# Designing a minibinder for a Tumebacillus DUF5590 protein

The target was a DUF5590 domain-containing protein from Tumebacillus.

Target sequence: MKRKFWLFLSLLLLPWFVNGCEISKEDVPQQQKQVTGPVVPLAEEGRKFAIDEKLMSDVEETQIVYTRFQKYGPQYLMVRGVDTDGREKIIWLSGNTSTGIRVVSETYIETFLTESRIREMVKDQGEIVDLFLAPNDRVEGKGKNQPIWYVEFGNGHVTYLNPETGEQLK

Starting minibinder: DDDELRREFRELKRELKSIARQFKLPRETQQTVEQKLHQSFYELYKEQEDRGVSEEDLRRKFRRAFYELLREALRAAA

Backbone model:
Amino acid sequence: MKRKFWLFLSLLLLPWFVNGCEISKEDVPQQQKQVTGPVVPLAEEGRKFAIDEKLMSDVEETQIVYTRFQKYGPQYLMVRGVDTDGREKIIWLSGNTSTGIRVVSETYIETFLTESRIREMVKDQGEIVDLFLAPNDRVEGKGKNQPIWYVEFGNGHVTYLNPETGEQLK
Amino acid sequence: DDDELRREFRELKRELKSIARQFKLPRETQQTVEQKLHQSFYELYKEQEDRGVSEEDLRRKFRRAFYELLREALRAAA
């Protein structure tokens, strides 16, 4: 009688030994479970979307961009590449595969000043720690979703430039 | 002006650019690390807003996330 009791106890204890992984779950980033944060595609998702939708034939770069580095400011995935005619362009994406990826804005960039030129024009204002093209939100002097340069300096100051002229907007 | 988490984020981005230059990390790898760092920053900022997490704890979590991402990037580049 006690021998059958021990066998049933052994079966009941098996789930406890399998739960050993729960102790090590503290090392697993639990915050990786989902995408309820900024609604921005992953780089791979954005590249695939740009190609599949025939917005680009080749993708050169992706980057998270924004017009204000604040907890409430929107973020976008910038995708830079060439279209099917070989013209260089940028698109800005929002959303993800769960909510649907959306094109916020797009622009051809052949008339823009180069990144190198923009760096040269602002180098006397401080050490540049971030520089990218972003879709305008609230910067005066440009329409909503129009391209602007975002430049952040080491002291936390941000300036914005017109991408065609280099004129400082704010 | 800036809060501690934003200042830490700027410092970590500067450090990443320095390390990427020194170790010649592929540009795509650097961009992936930056994207994941932005993701971590947003999640921590939301946690602070919802919180009671101290600034010191958030700063520590953010630095840990950065060094784990950097370690993976350096391993993949080797």
């Amino acid at each position: 009688m006690k021998r059958k009791f021990w066998l049933f106890l052994s079966l009941l204890l098996l789930p406890w030994f399998v739960n050993g992984c729960e102790i090590s779950k503290e090392d697993v980033p639990q915050q990786q479970k989902q995408v309820t944060g900024p609604v921005v595609p992953l780089a791979e998702e954005g590249r695939k979307f740009a190609i599949d939708e025939k917005l680009m034939s080749d993708v050169e770069e992706t980057q998270i961009v924004y017009t204000r580095f604040q907890k409430y400011g929107p973020q976008y995935l910038m995708v830079r590449g060439v279209d099917t005619d070989g013209r260089e362009k940028i698109i800005w994406l929002s959303g993800n595969t769960s909510t649907g990826i959306r094109v916020v804005s797009e622009t051809y960039i052949e008339t823009f000043l180069t990144e190198s030129r923009i760096r040269e024009m602002v180098k006397d204002q401080g050490e540049i720690v971030d520089l990218f093209l972003a879709p305008n939100d609230r910067v005066e002097g440009k329409g909503k979703n129009q391209p602007i340069w975002y430049v952040e300096f080491g002291n936390g100051h941000v300036t914005y430039l017109n991408p065609e002229t280099g004129e400082q907007l704010k | 002006d800036d809060d501690e988490l934003r200042r830490e984020f700027r410092e970590l981005k500067r450090e990443l650019k320095s390390i990427a230059r020194q170790f010649k990390l592929p540009r795509e790898t650097q961009q992936t690390v930056e994207q994941k760092l932005h993701q971590s920053f947003y999640e921590l900022y939301k946690e602070q807003e919802d919180r009671g997490v101290s600034e010191e704890d958030l700063r520590r979590k953010f630095r840990r996330a950065f060094y784990e991402l950097l370690r993976e990037a350096l391993r993949a580049a080797a």

Every structure and outcome here is a computer prediction, not a measurement.

## The binder's first two helices

The first trial combined Lys13→Glu/Gln31→Lys/Tyr42→Trp, in helices 1 and 2. The starting binder had no reliable docking position, so the old residues had no known partners. Introducing these swaps lowered predicted affinity. The variant did not settle on the target either, leaving the loss unexplained.

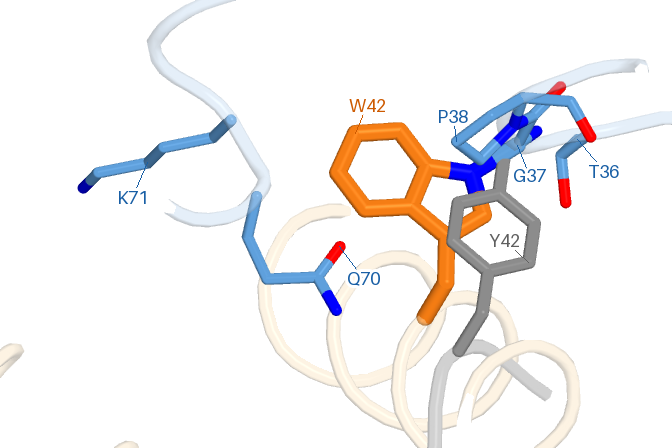
Tyr42→Trp with target Pro38, Gln70 and Lys71, showing the old side chain in gray, the new in orange and target residues in blue. Each close-up shows one of several predicted models, with close polar atoms joined by dashes; the description keeps to bonds found in a majority of the models.

Next came Gln39→Leu, replacing a polar helix 2 residue with a hydrophobic one. Its effect on predicted binding was neutral. The placement stayed uncertain, and the swap was not kept.

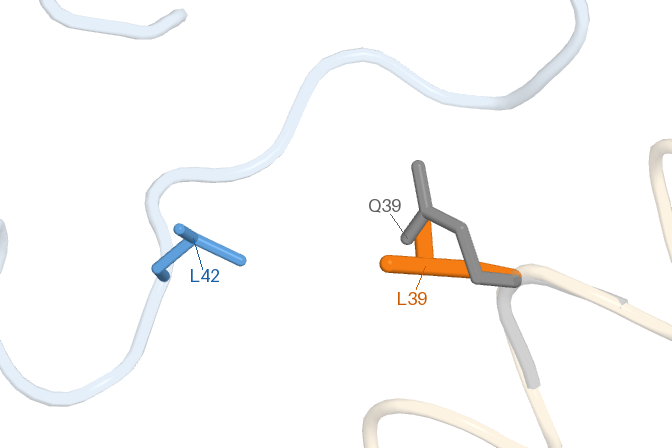
Gln39→Leu with target Leu42, the old binder overlaid on the new pose.

Phe9→Asp exchanged an aromatic ring in helix 1 for a short acid. This worsened modelled binding. No dependable contacts were available to explain it, though aspartate generally suits both helices and hydrophobic packing poorly.

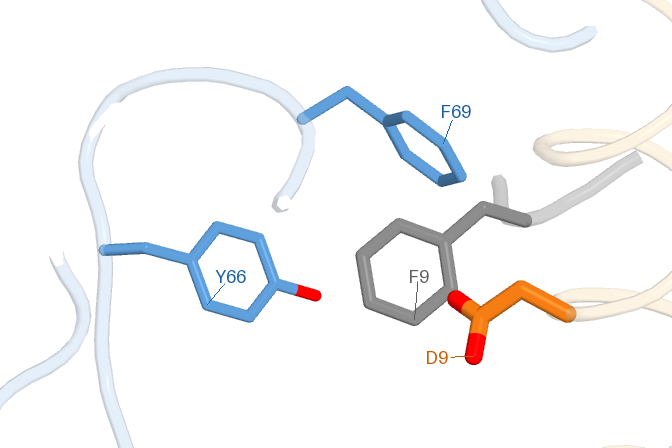
Phe9→Asp with target Tyr66 and Phe69.

Arg6→Glu/Gln31→Leu reversed a charge in helix 1 and made helix 2 more hydrophobic. The pair appeared to compromise predicted binding. With the docking still unresolved, neither swap could be singled out, and the starting design remained the parent sequence.

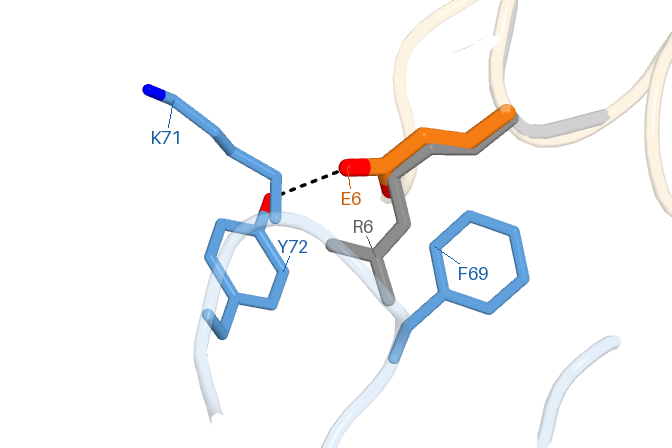
Arg6→Glu with target Phe69, Lys71 and Tyr72, the old binder overlaid on the new pose.

## Along helix 2

Glu34→Lys reversed the charge of another residue with no established partner. Compared with the parent sequence, it produced tighter predicted binding. The binder now had a credible pose, with Lys34 forming a salt bridge to target Asp130, an acid that had probably repelled the glutamate. This became the parent sequence.

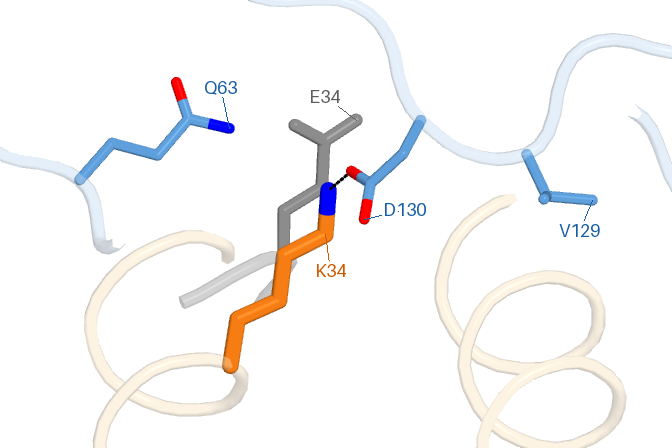
Glu34→Lys with target Gln63, Val129 and Asp130.

In His38→Phe/Arg71→Gln, the histidine had rested against target Ile64, Tyr66 and Phe69, while the helix 3 arginine had no lasting contact. The change left predicted affinity about the same and was dropped. Phe38 retained target Ile64 and Phe69 and traded Tyr66 for Pro38 and Gln75, while binder Arg27 lost its packing on target Glu61. Either ring seemed to suit this largely hydrophobic patch.

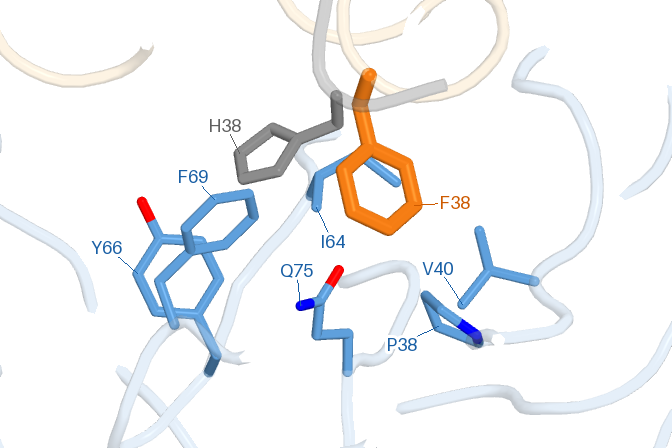
His38→Phe with target Pro38, Ile64, Tyr66, Phe69 and Gln75.

Gln35→Gly removed a side chain that lay against target Ile64 and hydrogen-bonded to the backbone of target Pro41 and Ala43. Predicted affinity held roughly steady. Glycine only grazed Ile64, suggesting that those hydrogen bonds contributed little overall. The parent sequence kept its glutamine.

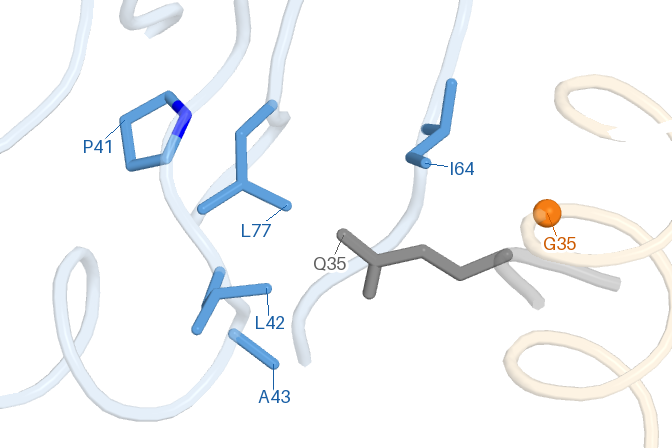
Gln35→Gly with target Pro41, Ala43 and Ile64.

## The charged and polar contacts

The next trial was Lys13→Leu/Ser18→Ala/Glu68→Asp. Of these, only Lys13 had engaged the target, through salt bridges to Asp130 and Glu152 and a hydrogen bond to Tyr66. The effect on predicted binding was negative, and the pose became unreliable. Leucine can make none of those polar interactions, so it was the likeliest cause, although it was never tested alone.

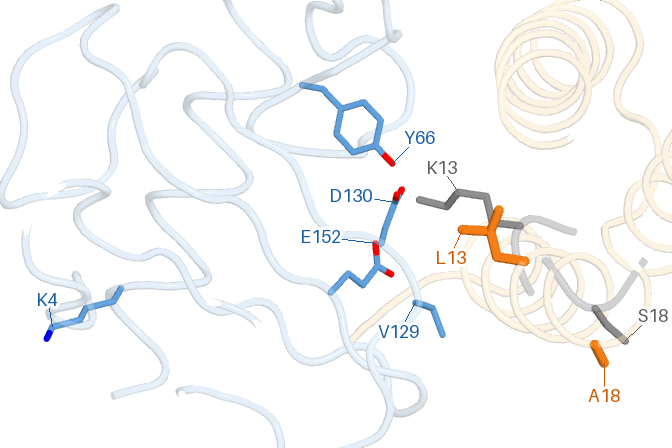
Lys13→Leu and Ser18→Ala with target Tyr66, Asp130 and Glu152.

Glu28→Asp/Tyr42→Phe/Lys61→Phe touched two interface residues and the non-contacting Lys61. Glu28 had paired with target Arg47. Tyr42 had packed on target Gly37, Pro38, Tyr72 and Gln75, hydrogen-bonding to Gln75 and the Gln70 backbone. The combination worsened modelled binding, and the binder lost its defined placement. The shorter acid, the missing hydroxyl or the new ring in helix 3 could each have contributed.

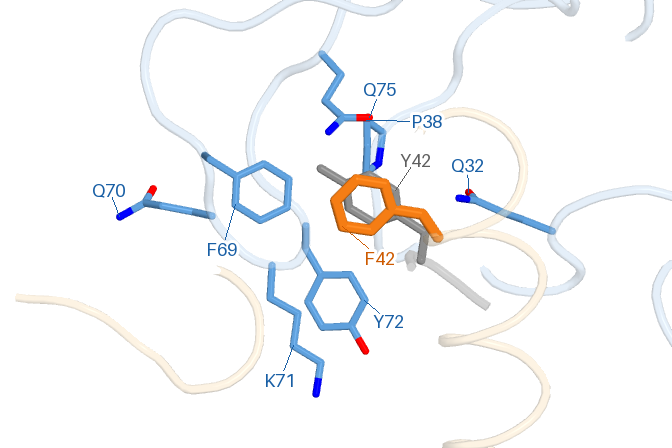
Tyr42→Phe with target Pro38, Gln70, Tyr72 and Gln75.

In Arg14→Gln/Leu70→Val, the leucine had no steady partner, but the arginine had a salt bridge to target Glu127, packing on Val129 and a hydrogen bond to the Gly154 backbone. The pair appeared neutral in the prediction and was not kept. Gln14 retained only the Val129 contact, so this salt bridge seemed dispensable.

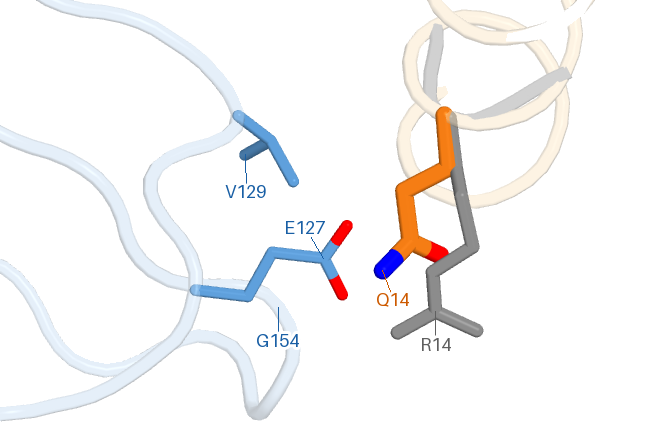
Arg14→Gln with target Glu127, Val129 and Gly154, the old binder overlaid on the new pose.

## Around the target's Phe69–Gln75 loop

Gln31→Leu/Gln39→Leu/Tyr42→Arg changed three helix 2 residues. Gln31 had leaned on target Gln63, Gln39 had no steady contact, and Tyr42 had sat between target Pro38 and this loop. Against the parent sequence, predicted binding was far tighter, and all three swaps were carried forward.

The binder shifted. Leu31 packed on target Glu61 and Gln63, Leu39 brushed target Leu42, and Arg42 hydrogen-bonded to target Gln75. Binder Gln35 lost its hydrogen bonds to the target backbone, and binder Arg27 came near the like-charged target Arg119. Better seating of helix 2 may explain the gain, but no single swap could be credited. Gln39→Leu alone had done little before the binder had a defined pose.

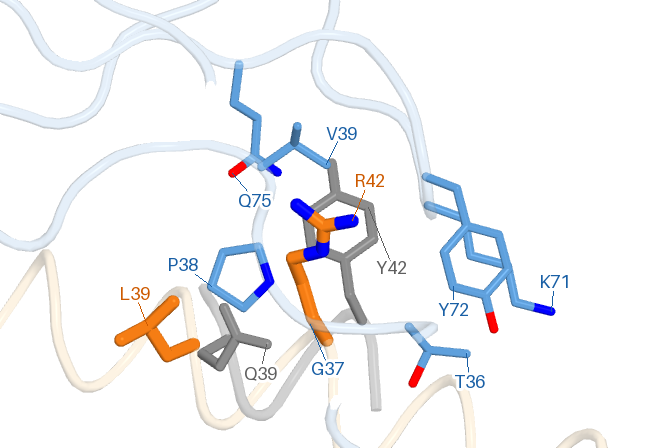
Tyr42→Arg and Gln39→Leu with target Pro38, Lys71, Tyr72 and Gln75.

His38→Tyr/Arg42→Tyr replaced two residues that hydrogen-bonded to target Gln75, with His38 also covering target Ile64, Tyr66 and Phe69. The change did not appreciably alter predicted affinity. In a shifted pose, Tyr38 kept those contacts and added target Pro38, while Tyr42 met target Gly37, Pro38 and Lys71, bonding to the lysine's backbone. Extra aromatic packing apparently offered no net benefit, and the parent sequence stood.

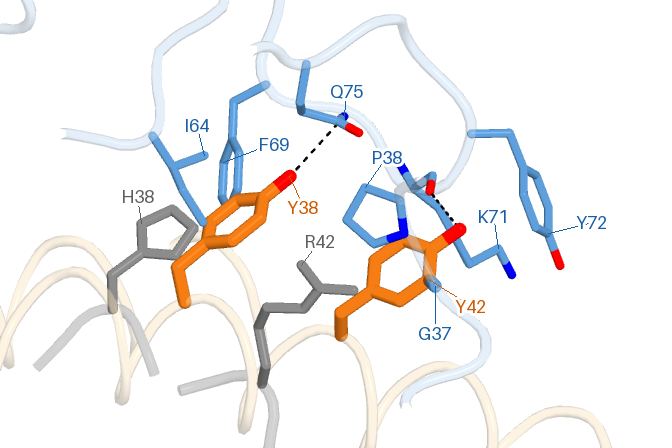
His38→Tyr and Arg42→Tyr with target Pro38, Ile64, Phe69, Lys71 and Gln75.

Arg6→Met/Arg64→Val/Ala73→Arg altered two non-contacting helix 3 positions and Arg6, which had packed on target Phe69 and hydrogen-bonded to its backbone. Introducing them kept predicted affinity about level, so they were dropped. The binder moved, with Met6 lying along target Phe69, Gln70 and Lys71 and Val64 grazing target Asn19. Binder Asp3 gained a salt bridge to target Lys71, while binder Arg14 lost its bridge to target Glu127. Gains and losses may have cancelled.

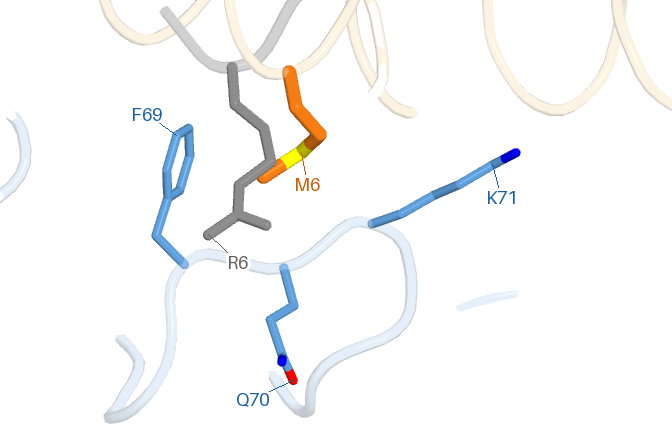
Arg6→Met with target Phe69, Gln70 and Lys71.

Arg42→Ala/Tyr45→Val shrank two side chains, the arginine bonded to target Gln75 and the tyrosine resting on target Lys71. The effect on predicted binding was positive, giving a new parent sequence. Ala42 made no steady contact, but Val45 packed on target Lys71 and Tyr72. As the pose shifted, binder Asp2 packed on target Gln70 and hydrogen-bonded to the Lys71 backbone, and binder Leu5 reached that lysine too. Less bulk plausibly let the loop nestle against both helices, though the swaps were not separated.

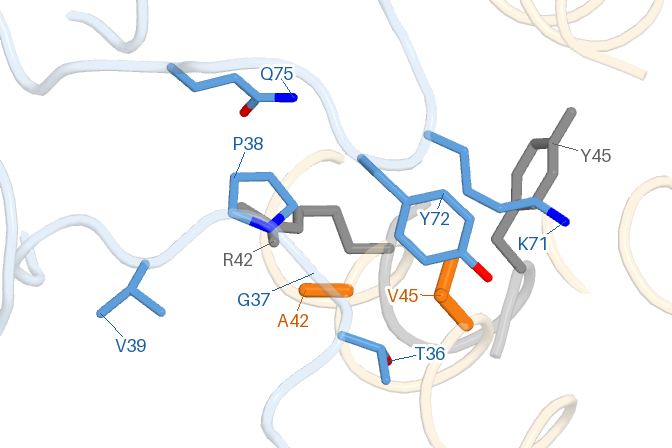
Tyr45→Val and Arg42→Ala with target Pro38, Lys71, Tyr72 and Gln75.

In Ser40→Val/Phe41→His, the serine had no lasting contact, while the phenylalanine had packed on target Phe69 and Lys71. The pair worsened modelled binding. Val40 stayed clear of the target, and His41 kept Phe69 but exchanged Lys71 for packing and a hydrogen bond with Gln70. The pose shifted, and binder Asp2 and Leu5 lost their hold on the loop. New salt bridges, from binder Asp3 to target Lys71 and binder Arg10 to target Glu152, did not compensate. The more polar ring probably supported the loop less well.

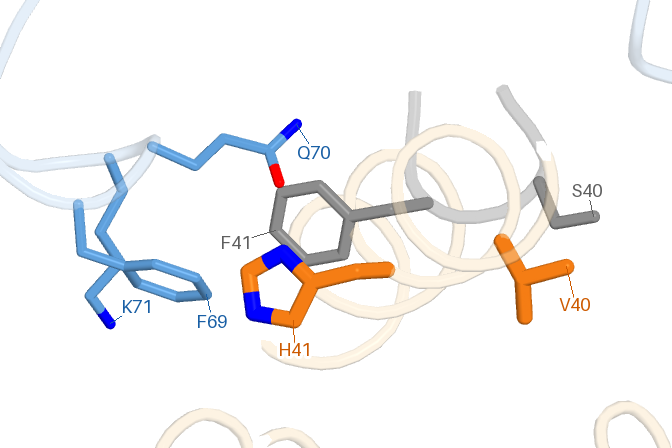
Phe41→His and Ser40→Val with target Phe69, Gln70 and Lys71.

## What the target wants

The best design carried Gln31→Leu/Glu34→Lys/Gln39→Leu/Tyr42→Ala/Tyr45→Val. It had a confidently modelled interface and far better predicted binding than the start.

Final sequence: DDDELRREFRELKRELKSIARQFKLPRETQLTVKQKLHLSFAELVKEQEDRGVSEEDLRRKFRRAFYELLREALRAAA

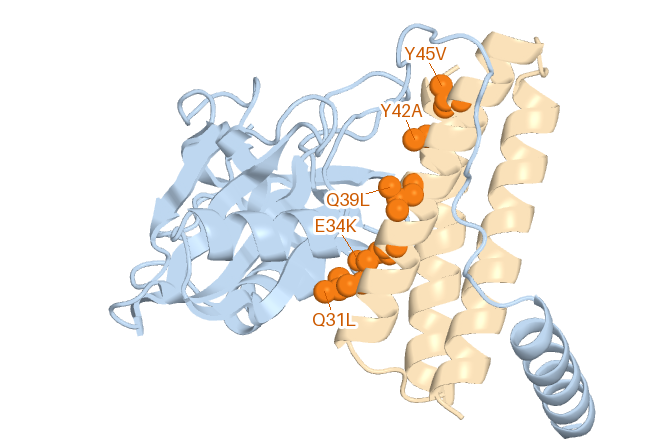
The final complex, with the target in pale blue, the binder in pale orange and side chains that differ from the start as orange spheres.

The predictions favored positive charge facing the target's acidic patch: binder Lys34 at Asp130, the only gain traced to a single swap, and binder Lys13 at Asp130 and Glu152. They also favored hydrophobic rings around target Phe69, supplied by binder Phe9 and Phe41. At binder position 38, histidine, phenylalanine and tyrosine all appeared acceptable.

Further support came from grouped swaps: leucines at binder positions 31 and 39, and small residues at 42 and 45, beside the target's Lys71 and Tyr72. The polar contacts of binder Arg14 and Gln35 seemed optional. The predictions argued against acids at binder positions 9 and 34 and, less directly, against losing the positive charge at 13 or making the ring at 41 more polar.